# Substitutions in a minibinder for a PIN domain nuclease

The target is a PIN domain nuclease with this sequence: MRFLLDTHAFLWWMNDNKRLSDTVRFQIIAAEATFVSAATAWEIATKFRLGKLPEAAAFAHELPARIEAVGFNELAVTVAHGQLAGELHGAPADPFDRMLIAQARLEGLTLISNEALFDMHGIDRLW

The starting minibinder is: MKELEEMKETLVEMGKNVKTDKDREHYIRMLKFFAKVVIRYSEENPGESFNIGELSARGVTLRISKKGNKLTIIFEEKPQ

All structures and binding effects here are computed rather than measured, with each outcome reflecting how a structure prediction model rates the interface.

## The helices facing target Phe26

Step 1 puts Met7→Val and Met30→Glu into the binder, and scores far below the parent sequence (the best design so far, here the start). Binder Met7 rests on target Thr23 and Phe26, while Met30 covers target Phe26, Ile29 and Ala30. The variant cannot be placed reliably. Valine has less reach and glutamate brings charge to a nonpolar patch, so either could be responsible.

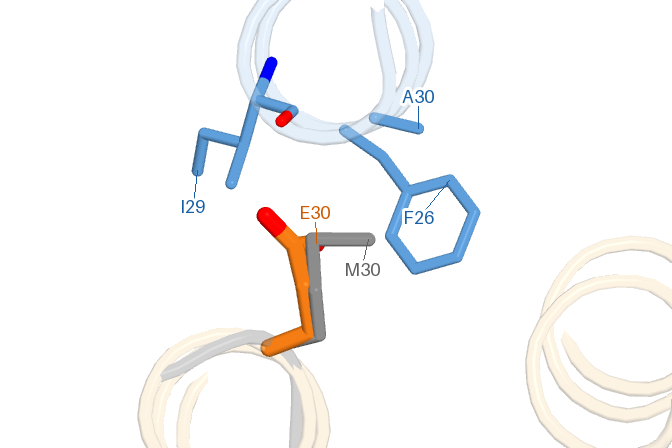
Met30→Glu overlaid on the parent pose near target Phe26, Ile29 and Ala30, with the old side chain gray, the new one orange and target residues blue. Throughout, dashed lines are the polar contacts of just the one model drawn; the discussion ignores those that don't recur across predictions.

Step 2, Glu3→Asp with Leu11→Phe, is expected to reduce affinity sharply. In the parent, binder Glu3 only grazes target Thr23, and Leu11 lies against target Phe26. No dependable binding mode remains, perhaps because a rigid ring crowds the space that leucine fills.

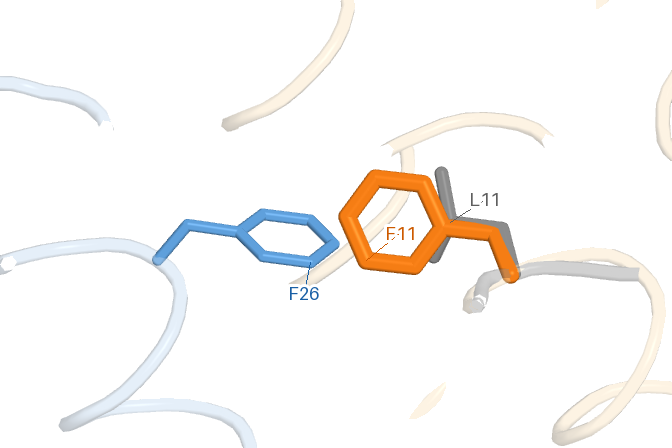
Leu11→Phe overlaid on the parent pose beside target Phe26.

Step 3 combines Leu11→Ala, Met30→Phe and Phe33→Pro, and is predicted to destabilize the complex severely. All three original side chains touch target Phe26, and binder Phe33 also reaches target Arg25 and Ile29. The model cannot settle on an arrangement, plausibly because so much of the hydrophobic contact is reshaped at once.

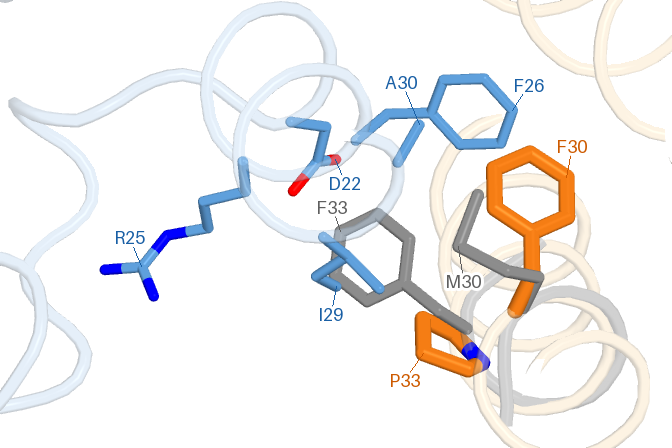
Met30→Phe and Phe33→Pro overlaid on the parent pose, with target Asp22, Arg25, Phe26, Ile29 and Ala30.

With Glu9→Arg and Lys70→Glu in step 4, the modelled interaction gets stronger, and both carry forward into a new parent sequence. Neither position, in binder helix 1 and strand 3 respectively, holds a steady target contact before or after. Binder His26 shifts its packing from target Ile29 to Ala30, but that hardly explains the gain. An indirect effect of the charge reversals is possible.

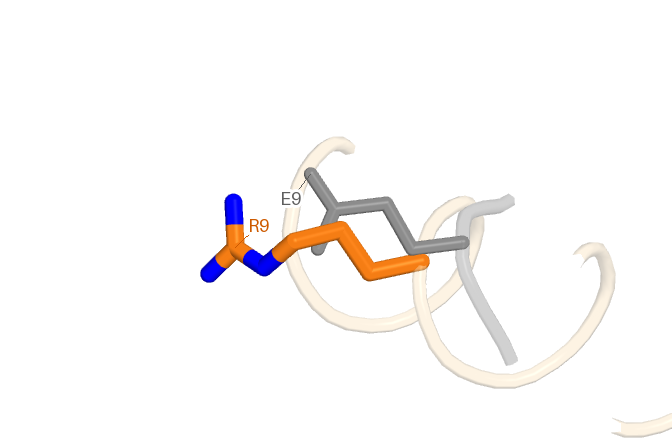
Glu9→Arg, with no target residue near enough to be drawn.

Step 5 tries Glu3→Asn and Met7→Val, which score well below the new parent. There, binder Glu3 hydrogen-bonds to target Thr23, and Met7 spans target Asp22, Thr23 and Phe26. Both replacements are shorter and may fall short of these partners, leaving the binder's position uncertain.

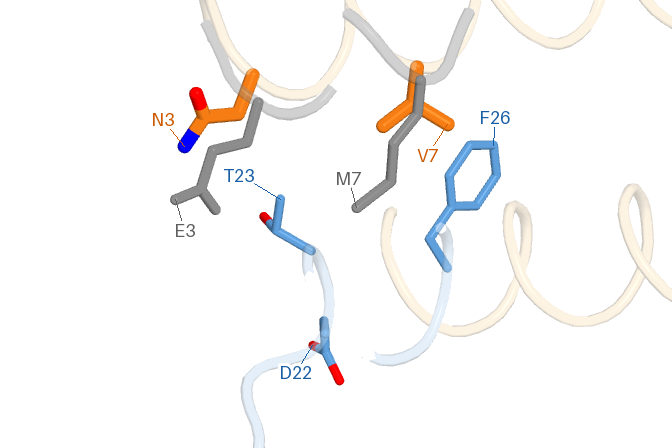
Met7→Val and Glu3→Asn overlaid on the parent pose near target Asp22, Thr23 and Phe26.

In step 6, Glu3→Asp and Leu11→Pro make the modelled interaction much weaker. No trustworthy complex emerges to preserve the hydrogen bond from binder Glu3 to target Thr23, or the contact of Leu11 with target Phe26. Aspartate keeps the charge with less reach, while proline removes leucine's bulk and may distort helix 1.

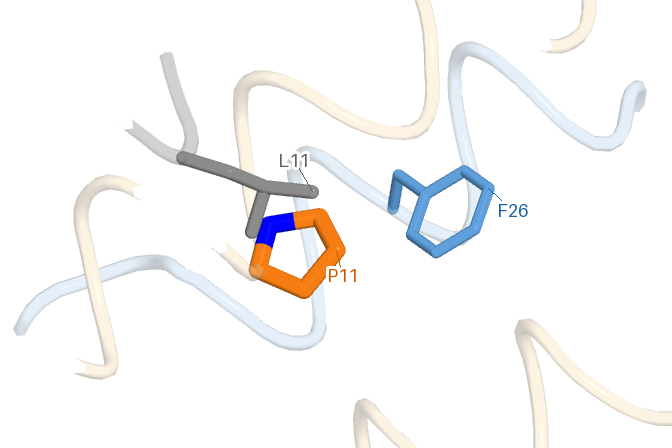
Leu11→Pro beside target Phe26.

Step 7 pairs Met7→Leu with Val37→Lys and is expected to reduce affinity greatly. Binder Met7 lies across target Asp22, Thr23 and Phe26, and Val37 also meets that aspartate. Lysine could in principle form a salt bridge there, yet the docking becomes unreliable. Its length may not suit the spot, or branched leucine may fit worse than flexible methionine.

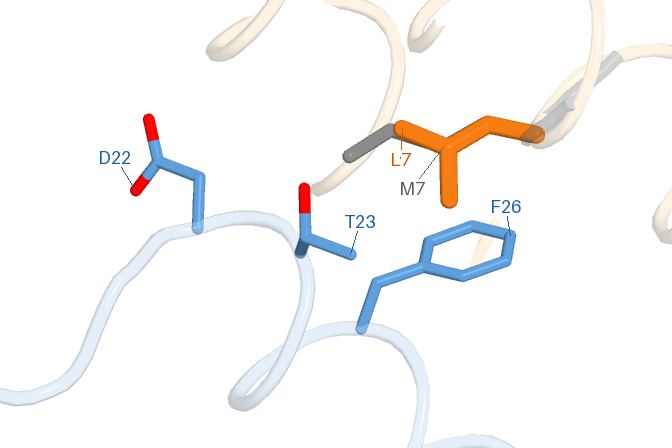
Met7→Leu overlaid on the parent pose near target Asp22, Thr23 and Phe26.

Step 8 introduces Met7→Gly, His26→Asn and Phe33→His, and a large destabilization is predicted. Glycine removes the side chain that covers target Asp22, Thr23 and Phe26. Histidine puts a smaller, polar ring where binder Phe33 meets target Asp22, Arg25, Phe26 and Ile29. The hydrogen bond from binder His26 to the target Ile29 backbone is also at stake, and with no credible pose these effects cannot be separated.

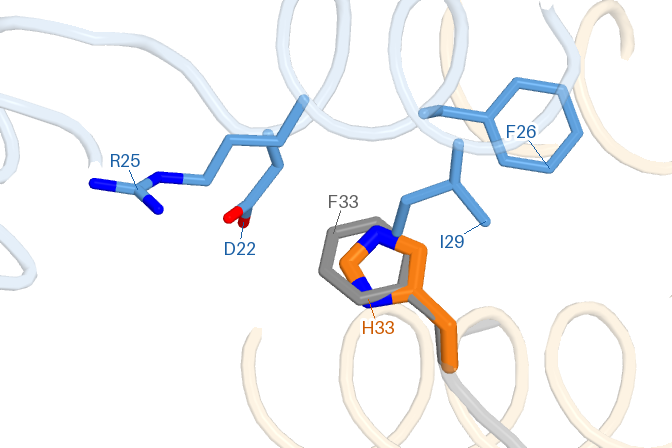
Phe33→His overlaid on the parent pose among target Asp22, Arg25, Phe26 and Ile29.

## Helix 2 and the patch around target Ile29

Step 9, Arg24→Leu with Met30→Pro, is expected to enhance affinity and becomes the parent sequence. Binder position 24 has no lasting target contact with either side chain. Pro30 keeps methionine's contacts with target Phe26, Ile29 and Ala30, while binder His26 loses its hydrogen bond to the target Ile29 backbone. Proline usually strains a helix, but its compact nonpolar ring may suit this close approach. Either substitution could be the source of the gain.

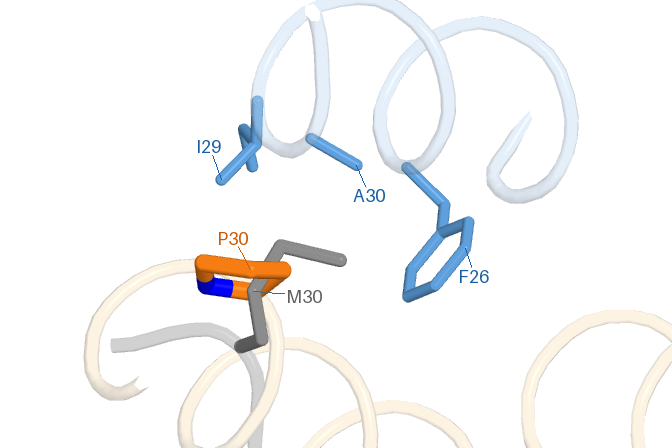
Met30→Pro against target Phe26, Ile29 and Ala30.

Step 10 applies Glu3→Phe and Phe33→Ile, and the result scores far below this parent. Binder Glu3 now only brushes target Thr23, whereas Phe33 spreads over target Asp22, Arg25, Phe26 and Ile29. The variant has no well-defined placement. Isoleucine is hydrophobic too, so if position 33 is the cause, the breadth of the ring probably matters.

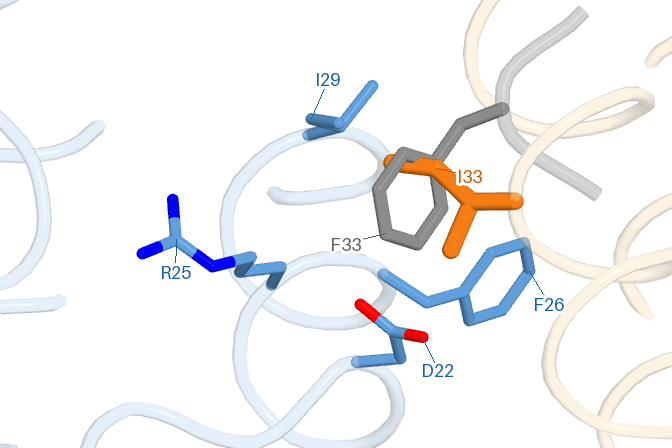
Phe33→Ile among target Asp22, Arg25, Phe26 and Ile29.

Leu11→Gln and Phe33→Glu, in step 11, are predicted to destabilize the complex badly. Binder Leu11 and Phe33 both shelter target Phe26, and the model loses confidence once they turn polar. Burying an amide and a carboxylate is likely costly, and the glutamate could also be repelled by target Asp22.

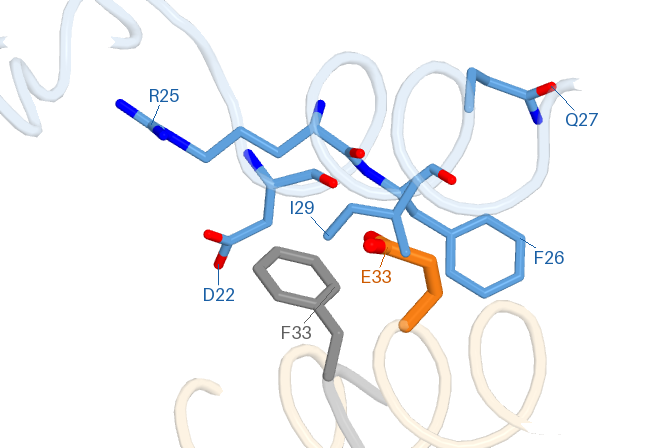
Phe33→Glu overlaid on the parent pose near target Asp22, Arg25, Phe26, Gln27 and Ile29.

Step 12 brings Thr10→Tyr, Met14→Tyr and His26→Thr, and the modelled interaction weakens greatly. Binder Tyr10 keeps threonine's contact with target Phe26 and adds target Ala30. However, Tyr14 only skims that alanine, which Met14 sits against. Binder Thr26 also gives up histidine's packing and backbone hydrogen bond there, and binder Arg40 ends up near the like-charged target Lys18. These changes may well outweigh the added contact.

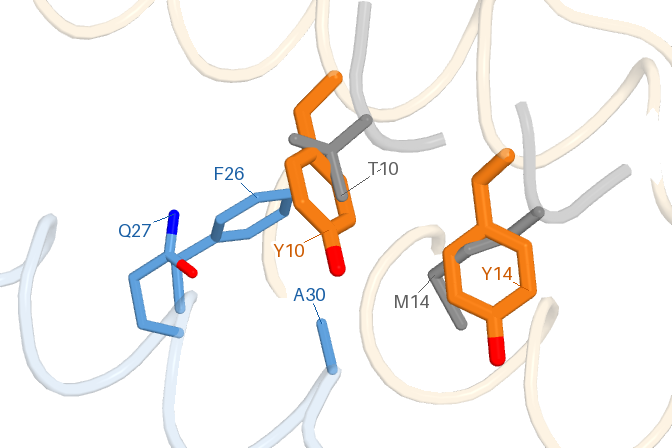
Thr10→Tyr and Met14→Tyr near target Phe26, Gln27 and Ala30.

## The edges of the site, from target Asp22 to Ala30

Step 13 makes His26→Arg, Phe33→Lys and Arg40→Asn, with a steep drop in expected affinity. In the parent, binder His26 hydrogen-bonds to the target Ala30 backbone, Phe33 covers the middle of the site, and Arg40 forms a salt bridge with target Asp22. With all three altered, no convincing bound arrangement is found.

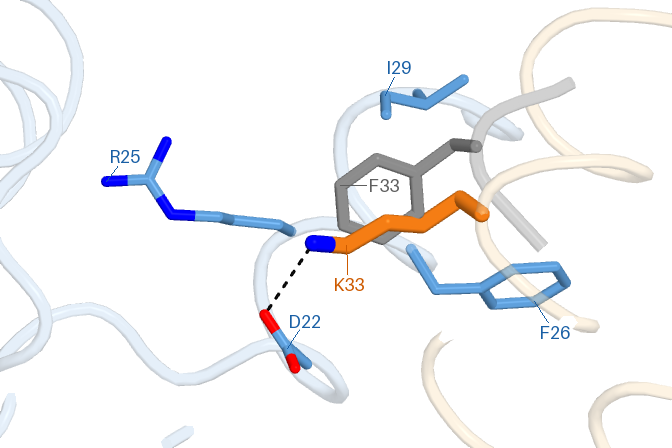
Phe33→Lys among target Asp22, Arg25, Phe26 and Ile29.

Step 14 uses only His26→Arg and Arg40→Asn, and scores about level with the parent sequence, which stays in place. Binder Arg26 makes no steady target contact, Asn40 only grazes target Asp22, and binder Met7 loses its contact with that aspartate. The hydrogen bond and salt bridge therefore look dispensable. Since step 13 differs only by Phe33→Lys, that substitution accounts for the drop in this background, probably by replacing a broad nonpolar ring with a charged chain.

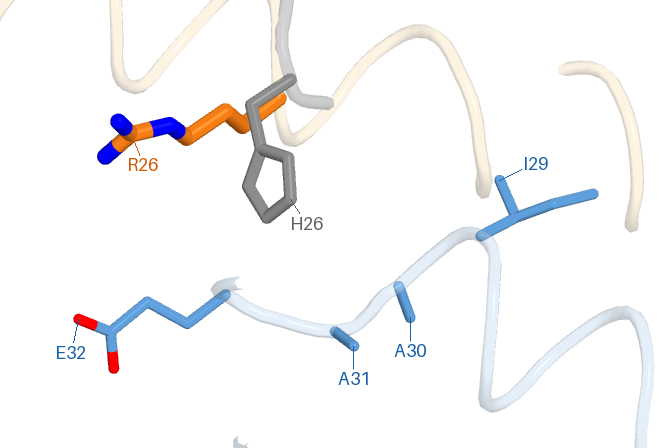
His26→Arg near target Ile29, Ala30, Ala31 and Glu32.

In step 15, Met7→Val, Met14→Trp and Pro30→Tyr are predicted to destabilize the complex heavily. Valine shortens the side chain resting on target Asp22 and Phe26. Large rings replace binder Met14, next to target Ala30, and Pro30, against target Phe26, Ile29 and Ala30. Crowding could explain why the binder no longer docks reliably.

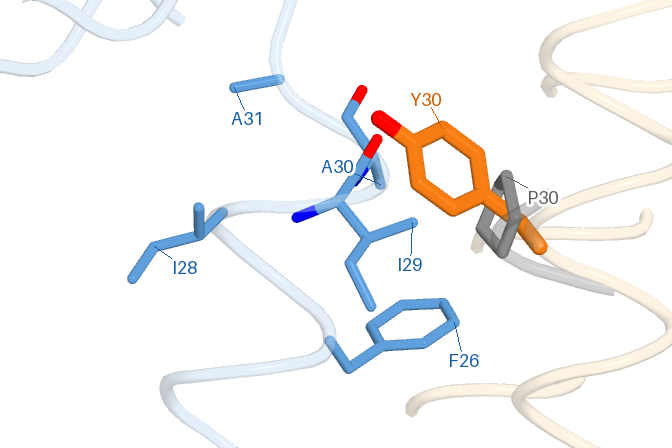
Pro30→Tyr overlaid on the parent pose near target Phe26, Ile28, Ile29, Ala30 and Ala31.

Step 16 combines Tyr27→Trp, Ile39→Ala and Arg40→Lys, and scores above the parent sequence, so all three are kept. Binder positions 27 and 39 make no steady target contact before or after. Lys40 preserves the salt bridge to target Asp22, and binder Met7 regains contact with target Thr23. A subtle adjustment of the helices might help, but the contacts do not single out a cause.

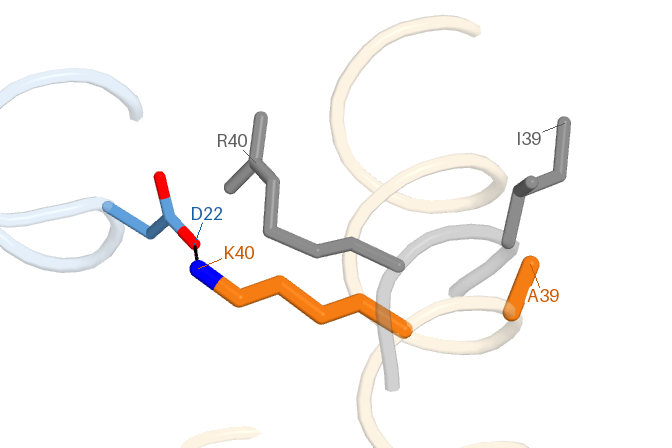
Arg40→Lys and Ile39→Ala, shown with target Asp22.

## The contacts surrounding target Phe26

Step 17 tests Leu11→Met and Phe33→Met, and the modelled interaction becomes far weaker than the updated parent's. Binder Leu11 touches target Phe26, and Phe33 touches target Asp22, Arg25, Phe26 and Ile29. Both positions stay nonpolar, yet the pose becomes uncertain, which suggests that shape matters here as well as hydrophobicity.

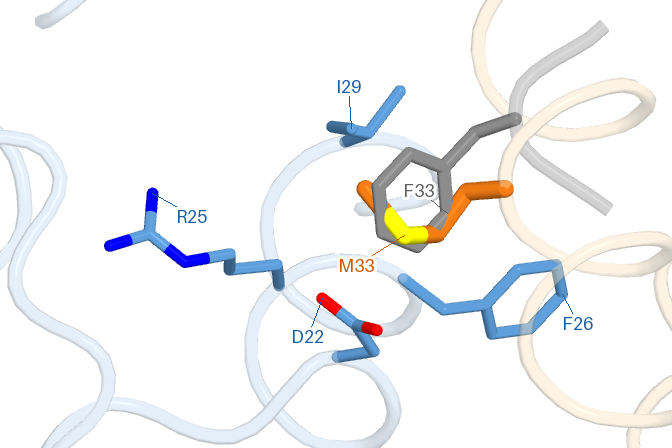
Phe33→Met among target Asp22, Arg25, Phe26 and Ile29.

Step 18, Glu3→Gln with Pro30→Tyr, is expected to cut affinity substantially and yields no dependable complex. Glutamine is a mild change at a binder position that hardly reaches target Thr23. Tyrosine is the likelier cause, since it may not fit where binder Pro30 nestles against target Phe26, Ile29 and Ala30.

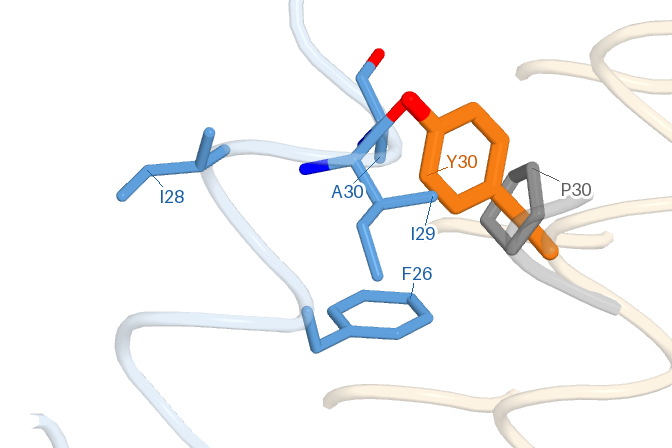
Pro30→Tyr overlaid on the parent pose beside target Phe26, Ile28, Ile29 and Ala30.

Step 19 joins Met7→Leu, Thr10→Tyr and Pro30→Tyr, and scores far below the parent sequence. All three original binder residues border target Phe26, and the model cannot locate the variant with confidence. Added branching and two large rings may overfill this space.

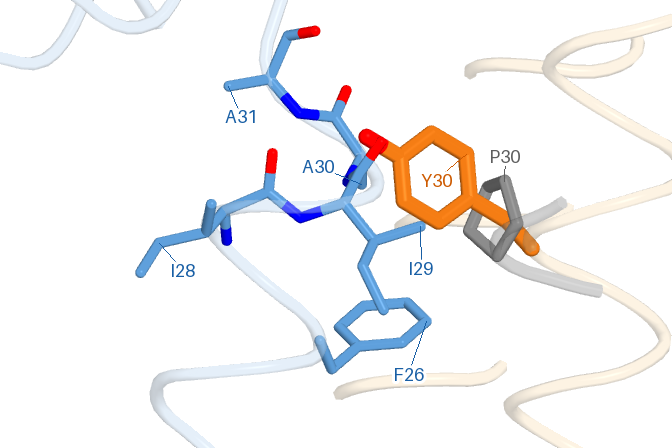
Pro30→Tyr overlaid on the parent pose, with target Phe26, Ile28, Ile29, Ala30 and Ala31.

## What this target wants from a binder

The best design overall comes from step 16. It scores far above the start, has a confidently predicted interface, and carries Glu9→Arg, Arg24→Leu, Tyr27→Trp, Met30→Pro, Ile39→Ala, Arg40→Lys and Lys70→Glu.

Its sequence is: MKELEEMKRTLVEMGKNVKTDKDLEHWIRPLKFFAKVVAKYSEENPGESFNIGELSARGVTLRISKKGNELTIIFEEKPQ

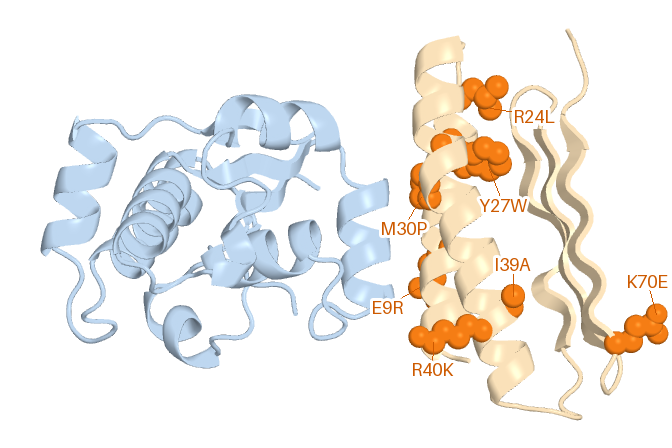
The whole final complex, with the target pale blue, the binder pale orange and side chains that differ from the start as orange spheres.

The predictions favor a closely fitted, mostly nonpolar surface around target Phe26, Ile29 and Ala30. On binder helix 1, that means flexible Met7, small Thr10 and aliphatic Leu11 around target Phe26, with Met14 on target Ala30. On helix 2, it means the broad ring of Phe33, a nonpolar, nonaromatic residue at position 30 (proline in the best design), and small Val37 against target Asp22. Most of these preferences are inferred from combined substitutions, and Phe33 has the most direct support.

The polar edges appear more forgiving. Binder Lys40 pairs with target Asp22, and binder His26 now hydrogen-bonds to the target Ala31 backbone, but giving up the equivalent contacts in an earlier parent leaves predicted affinity about unchanged. Positions away from the interface are worth exploring, since every improving step includes at least one.

The predictions argue against charge or aromatic bulk at binder position 30, large rings at 10 and 14, and replacing Met7, Leu11 or Phe33, even with other hydrophobic residues.